# Fitting a minibinder to an ABM domain-containing protein

The target is an ABM domain-containing protein from Bacteroidales. Its site mixes exposed strand backbone, hydrophobic side chains and charged groups, so a binder must cover nonpolar surface while finding partners for the polar atoms it buries.

Target sequence: MKKVFISMACVLIALSGCTNGGSNKESMEVVLNIKRKVKPECVSALKESFLKCKESTLLEPGCIDYGMYQSLTDSTEFFIAETWKNDGELQKHGETAHLKQHLNEIKDMGDPSYKGSFRKIYVCPSVND

Starting binder, 63 residues: QELTEEELLERARDRFDLENLSDAEDMTLDDAEMAYQHHAYPPDDPDYAQVRRLARRRRAAAA

All structures and binding effects here come from computational prediction, not laboratory measurement. The starting binder pairs a short strand with target residues Phe118 to Lys120, while its second helix and the following loop reach target Ile34, Leu90 and Pro112. Each mutant is made from, and compared with, the current lead, the best design so far.

## L21P/S22T

Problem: Binder Leu21 touches target Arg119 and Ile121 and hydrogen-bonds through its backbone to Lys120. Binder Ser22 hydrogen-bonds to the backbone of target Tyr122. What do proline and threonine do here?

Solution: The mutant scores level with the lead, which stays. Pro21 retains only target Ile121, and Thr22 has no stable contact, suggesting that the lost interactions contribute little at this stage.

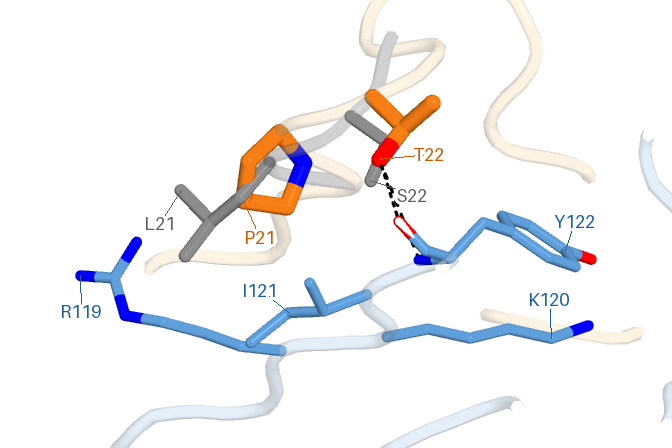
L21P/S22T beside target Arg119 to Tyr122, with old side chains gray, new ones orange and target residues blue. In every panel, a dashed line is a polar contact in that particular model; the text follows the consensus of the predictions, so the two can differ.

## E19H

Problem: Binder Glu19 forms backbone hydrogen bonds with target Phe118 and Lys120. How does histidine compare?

Solution: The prediction is essentially unchanged, and the lead stays. His19 makes no consistent target contact, so the contacts leave the tie unexplained.

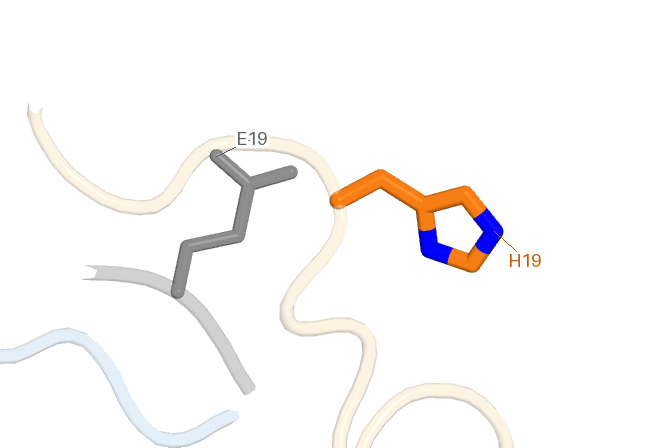
E19H, with the old binder overlaid on the new pose and no target residue near enough to draw.

## R15E/D17F

Problem: Binder Arg15 grazes target Tyr114 to Gly116, while binder Asp17 touches target Ser117 and forms a salt bridge with Arg119. What follows from glutamate and phenylalanine?

Solution: A predicted loss, with no reliable pose to inspect. Removing a carboxylate from this basic stretch may hurt, but the changes cannot be separated.

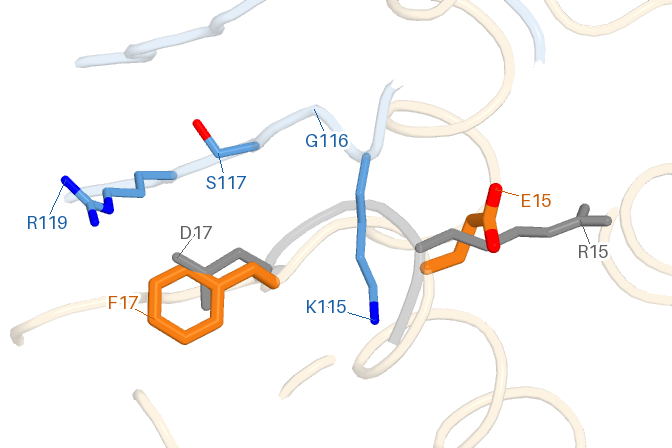
R15E/D17F near target Lys115, Gly116, Ser117 and Arg119.

## E19H/H38R

Problem: Binder His38 rests against target Ile34 and makes a backbone hydrogen bond to Arg36. What happens when it becomes arginine and the strand-pairing Glu19 becomes histidine?

Solution: The mutant comes out ahead in the prediction and becomes the lead. His19 keeps the pairing, and Arg38 preserves the old contacts while adding a salt bridge to target Glu82. Since E19H alone is neutral, the long, positive arginine probably supplies the gain.

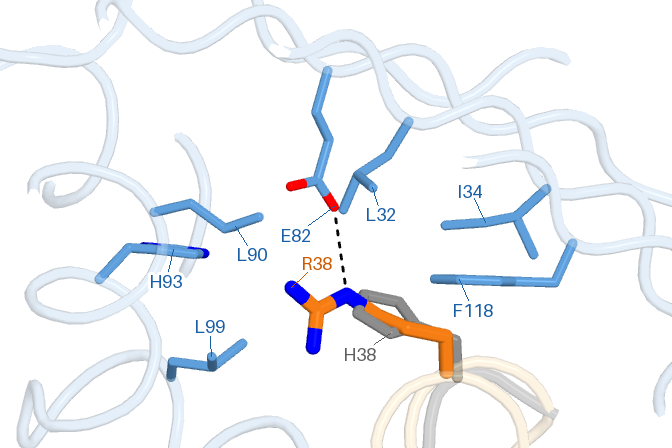
H38R among target Ile34, Glu82, Leu90, His93 and Phe118.

## L21D/A32L

Problem: Binder Leu21 now touches only target Ile121, and binder Ala32 has no lasting target contact. How do aspartate and leucine fare?

Solution: They give a predicted gain and are kept. Asp21 still touches target Ile121, binder Leu32 stays off the interface, and binder Pro42 meets target Pro112. Aspartate may suit the basic surroundings, or leucine may steady its helix, but the contacts settle neither idea.

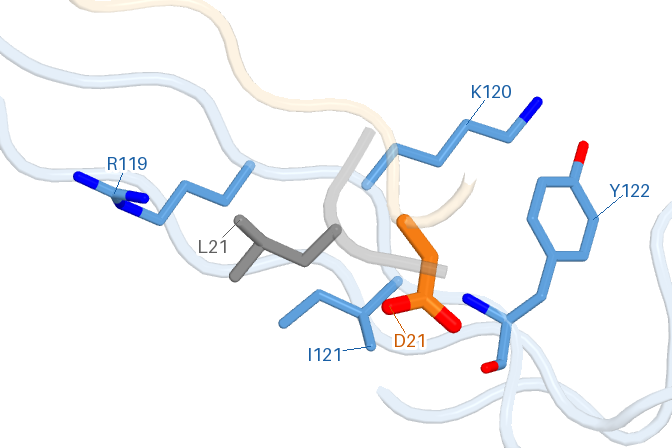
L21D beside target Arg119 to Tyr122.

## H19P/R38H

Problem: Binder His19 pairs with target Phe118 and Lys120 and touches Arg119, while binder Arg38 bridges to target Glu82. What do proline at 19 and histidine at 38 bring?

Solution: This mutant scores below the lead, and its pose shifts. Both the pairing at 19 and the salt bridge disappear. Proline lacks a backbone NH and histidine is shorter and mostly uncharged, so either could be responsible.

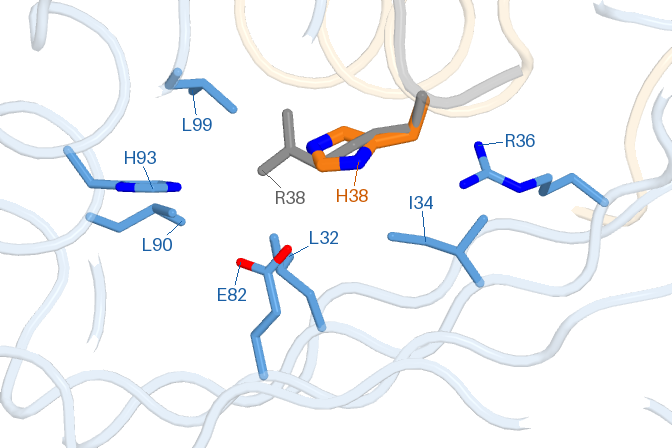
R38H among target Ile34, Arg36, Glu82 and His93.

## S22G

Problem: Binder Ser22, just past the strand, only brushes target Asn20. What does removing its side chain do?

Solution: The result is a predicted gain and a new lead. Gly22 has no persistent target contact, but binder Asp17 gains a salt bridge to target Lys115 and takes over backbone bonds to Gly116 and Phe118 from its neighbors. Glycine's flexibility may let the strand settle differently.

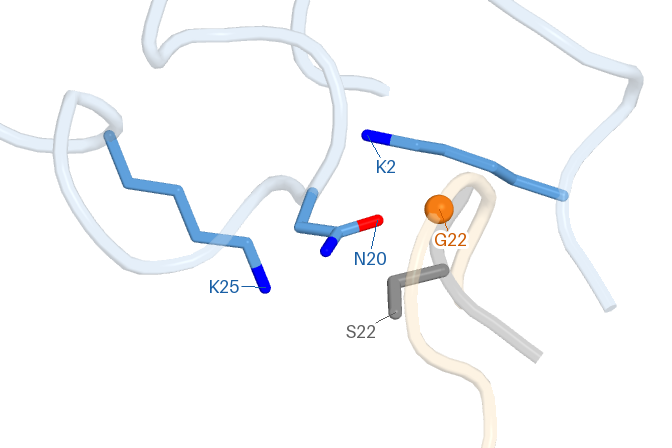
S22G near target Lys2, Asn20 and Lys25.

## H19W/D21V

Problem: Binder His19 and Asp21 both pair with the target strand, touching its Arg119 and Ile121 respectively. How do the more hydrophobic tryptophan and valine compare?

Solution: They come out behind in the prediction. The pairing survives, Trp19 reaches target Ile121 and Val21 touches Tyr122, while binder Asp17 swaps target Lys115 for Arg119. Losing negative charge beside a basic strand may outweigh the added packing.

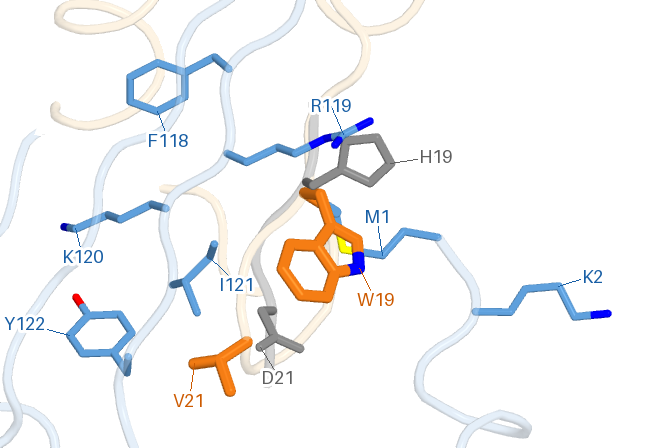
H19W/D21V along target Phe118 to Tyr122.

## D23Y

Problem: Binder Asp23 forms a salt bridge with target Lys25. What is the effect of tyrosine?

Solution: A predicted loss. Tyr23 lies against target Lys25 and Tyr122, but the pose shifts and binder Asp17 loses its bonds to target Lys115 and Gly116. In this setting, the ring apparently does not repay the lost interactions.

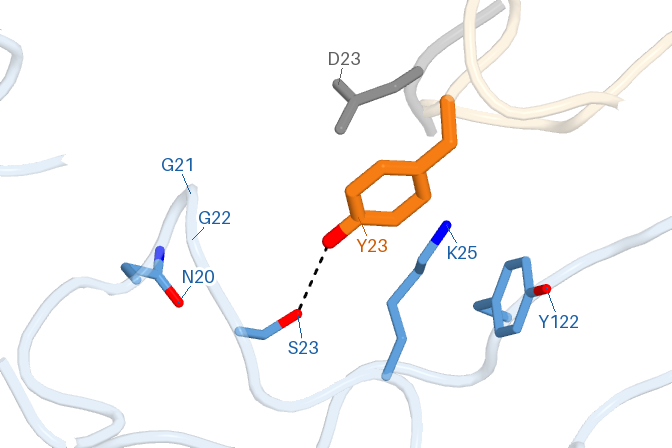
D23Y near target Ser23, Lys25 and Tyr122.

## D14R/R15Y

Problem: Binder Asp14 skims target Lys115, and binder Arg15 skims target Tyr114 to Gly116. How do arginine at 14 and tyrosine at 15 perform?

Solution: The pair scores below the lead. Both contacts remain marginal and offer no explanation, although an arginine near target Lys115 could be electrostatically unfavorable.

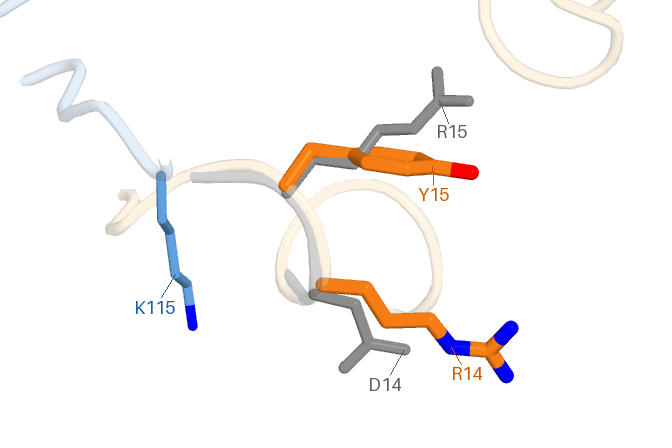
D14R/R15Y beside target Lys115.

## L18V

Problem: Binder Leu18 sits against target Phe118. What does the shorter, β-branched valine do?

Solution: It causes a large predicted loss. Val18 scarcely reaches the ring, and binder Asp17 loses its backbone bonds to target Gly116 and Phe118. Leucine's length and shape probably help position the strand.

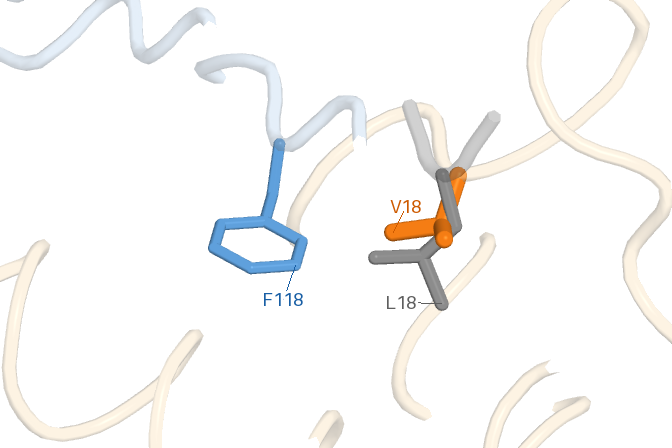
L18V beside target Phe118.

## D23S

Problem: Binder Asp23 still pairs its charge with target Lys25. How does a small, neutral serine fare?

Solution: It comes out behind in the prediction and adopts a different pose, with Ser23 just grazing target Arg119 and Lys120. It seems to surrender the salt bridge without offering useful packing.

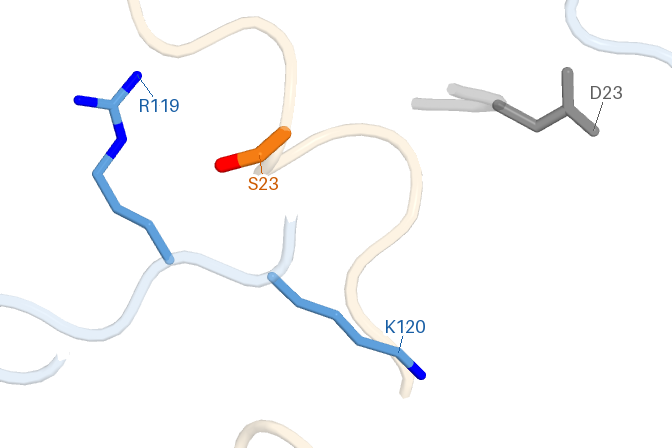
D23S near target Arg119 and Lys120, with the old binder overlaid on the new pose.

## N20V/D23Y

Problem: Binder Asn20 lightly touches target Lys120 and Tyr122. What happens when it becomes valine and binder Asp23, the partner of target Lys25, becomes tyrosine?

Solution: The combination scores above the lead and replaces it. Val20 meets target Tyr122, and Tyr23 nestles against target Lys25, Met28 and Tyr122. Binder Asp21 extends the backbone pairing to Tyr122, though binder Leu18 loses contact with target Phe118. Because D23Y alone is a loss, strand-favoring valine makes the difference, perhaps by positioning the ring; it is not tested alone.

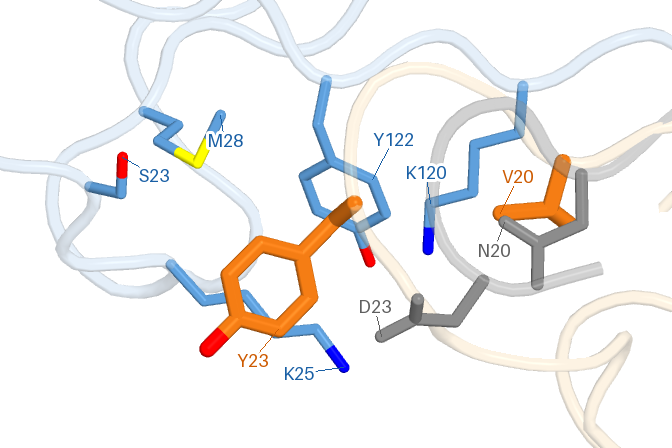
N20V/D23Y near target Lys25, Met28 and Tyr122, with the old binder overlaid on the new pose.

## D17E/H39M

Problem: Binder Asp17 bridges to target Lys115 and pairs with Gly116 and Phe118. Binder His39 touches target Ile34, Arg36 and Gly116 and hydrogen-bonds to the Ser117 backbone. What do glutamate and methionine do?

Solution: Together they give a predicted loss. Glu17 keeps the pairing but not the salt bridge, while Met39 adds target Phe118 but loses the hydrogen bond. Either missing polar interaction could matter.

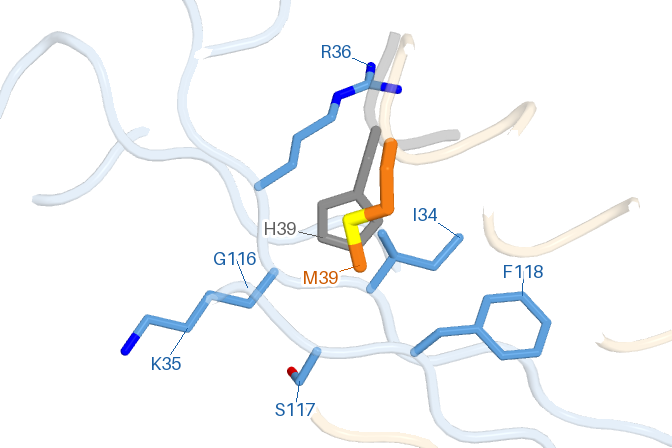
D17E/H39M, shown at position 39 between target Ile34 to Arg36 and Gly116 to Phe118.

## H39M

Problem: Binder His39 hydrogen-bonds to the backbone of target Ser117. How does methionine fare with binder Asp17 intact?

Solution: It also scores below the lead, so this change suffices for a loss. Met39 again reaches target Phe118, but binder Ala40 slips off target Met109. Nonpolar contact seems a poor substitute for histidine's hydrogen bond.

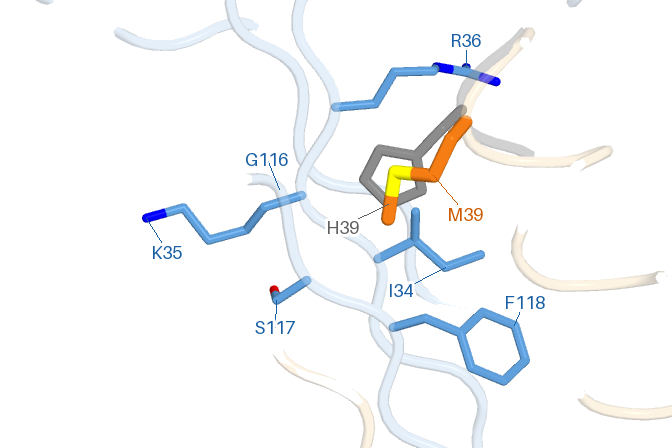
H39M among target Ile34, Arg36, Ser117 and Phe118.

## A35I/H39F

Problem: Binder Ala35 lies against target Phe118, a helical turn from His39 and its bond to target Ser117. What follows from isoleucine and phenylalanine?

Solution: A large predicted loss. Both retain the packing partners, but Phe39 cannot make the hydrogen bond, and binder Asp17 and Val20 lose target Lys115 and Tyr122 respectively. Isoleucine may also crowd the interface, though its share is unknown.

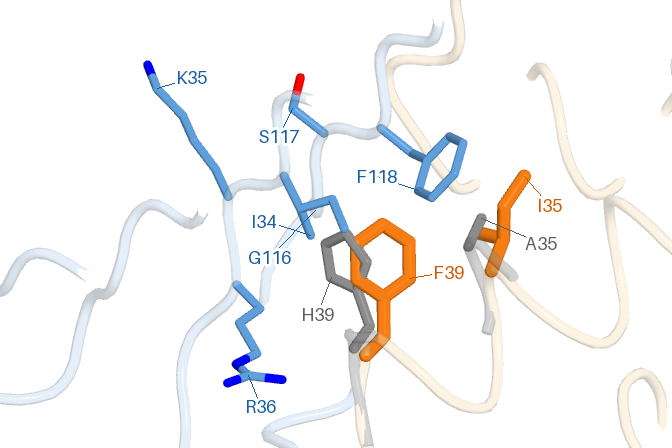
A35I/H39F near target Ile34, Arg36, Ser117 and Phe118.

## D21M/E25Q

Problem: Binder Asp21 now forms a salt bridge with target Arg119 alongside its backbone pairing, and binder Glu25 touches target Lys25. How do neutral methionine and glutamine compare?

Solution: The mutant comes out behind in the prediction. Met21 keeps the pairing but merely touches target Arg119, and Gln25 hydrogen-bonds to target Lys25. Removing negative charge from a basic neighborhood is a plausible cause.

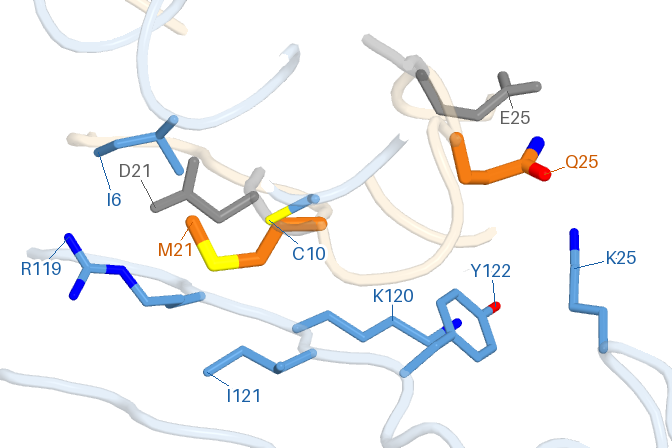
D21M/E25Q near target Lys25 and Arg119 to Tyr122.

## Y41W

Problem: Binder Tyr41 rests on target Pro112. What does tryptophan do there?

Solution: It brings a predicted gain and is kept. Trp41 holds the contact, and binder Pro42 now joins it against target Pro112. Aromatic faces stack well on proline, and the broader indole probably covers it better.

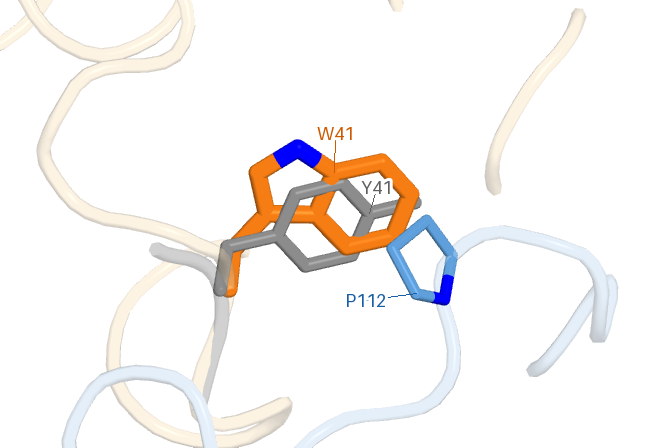
Y41W beside target Pro112.

## The final design

The Y41W mutant is the best overall, carrying E19H, N20V, L21D, S22G, D23Y, A32L, H38R and Y41W. It scores far above the starting binder and has a confidently predicted interface.

Final sequence: QELTEEELLERARDRFDLHVDGYAEDMTLDDLEMAYQRHAWPPDDPDYAQVRRLARRRRAAAA

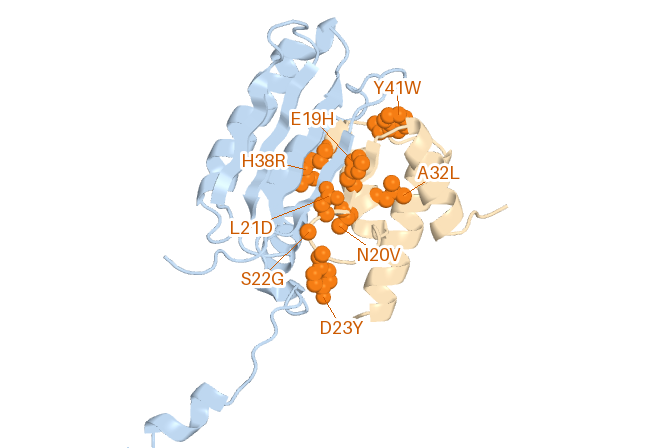
The final complex, with the target pale blue, the binder pale orange and changed side chains as orange spheres.

## What the target wants from a binder

The predictions favor a strand paired with target Gly116 to Tyr122 through binder positions 17, 19 and 21. Aspartates at 17 and 21 complement target Lys115 and Arg119, and binder Glu25 and Asp31 meet target Lys25 and Lys120. Leucine is preferred to valine at binder 18, and glycine to serine at 22. Binder Tyr23 is favored when accompanied by Val20, both touching target Tyr122.

On the helix side, binder Met34 and Ala35 cover target Phe118, and binder Ala40 anchors against target Asp108 to Gly110. The predictions favor arginine at binder 38 for target Glu82, a hydrogen-bonding histidine at 39, and tryptophan at 41 for target Pro112.

They disfavor hydrophobic replacements for binder His39, removal of Asp23 without compensating packing and, less certainly because those changes come in pairs, proline at 19 or loss of the strand's aspartates.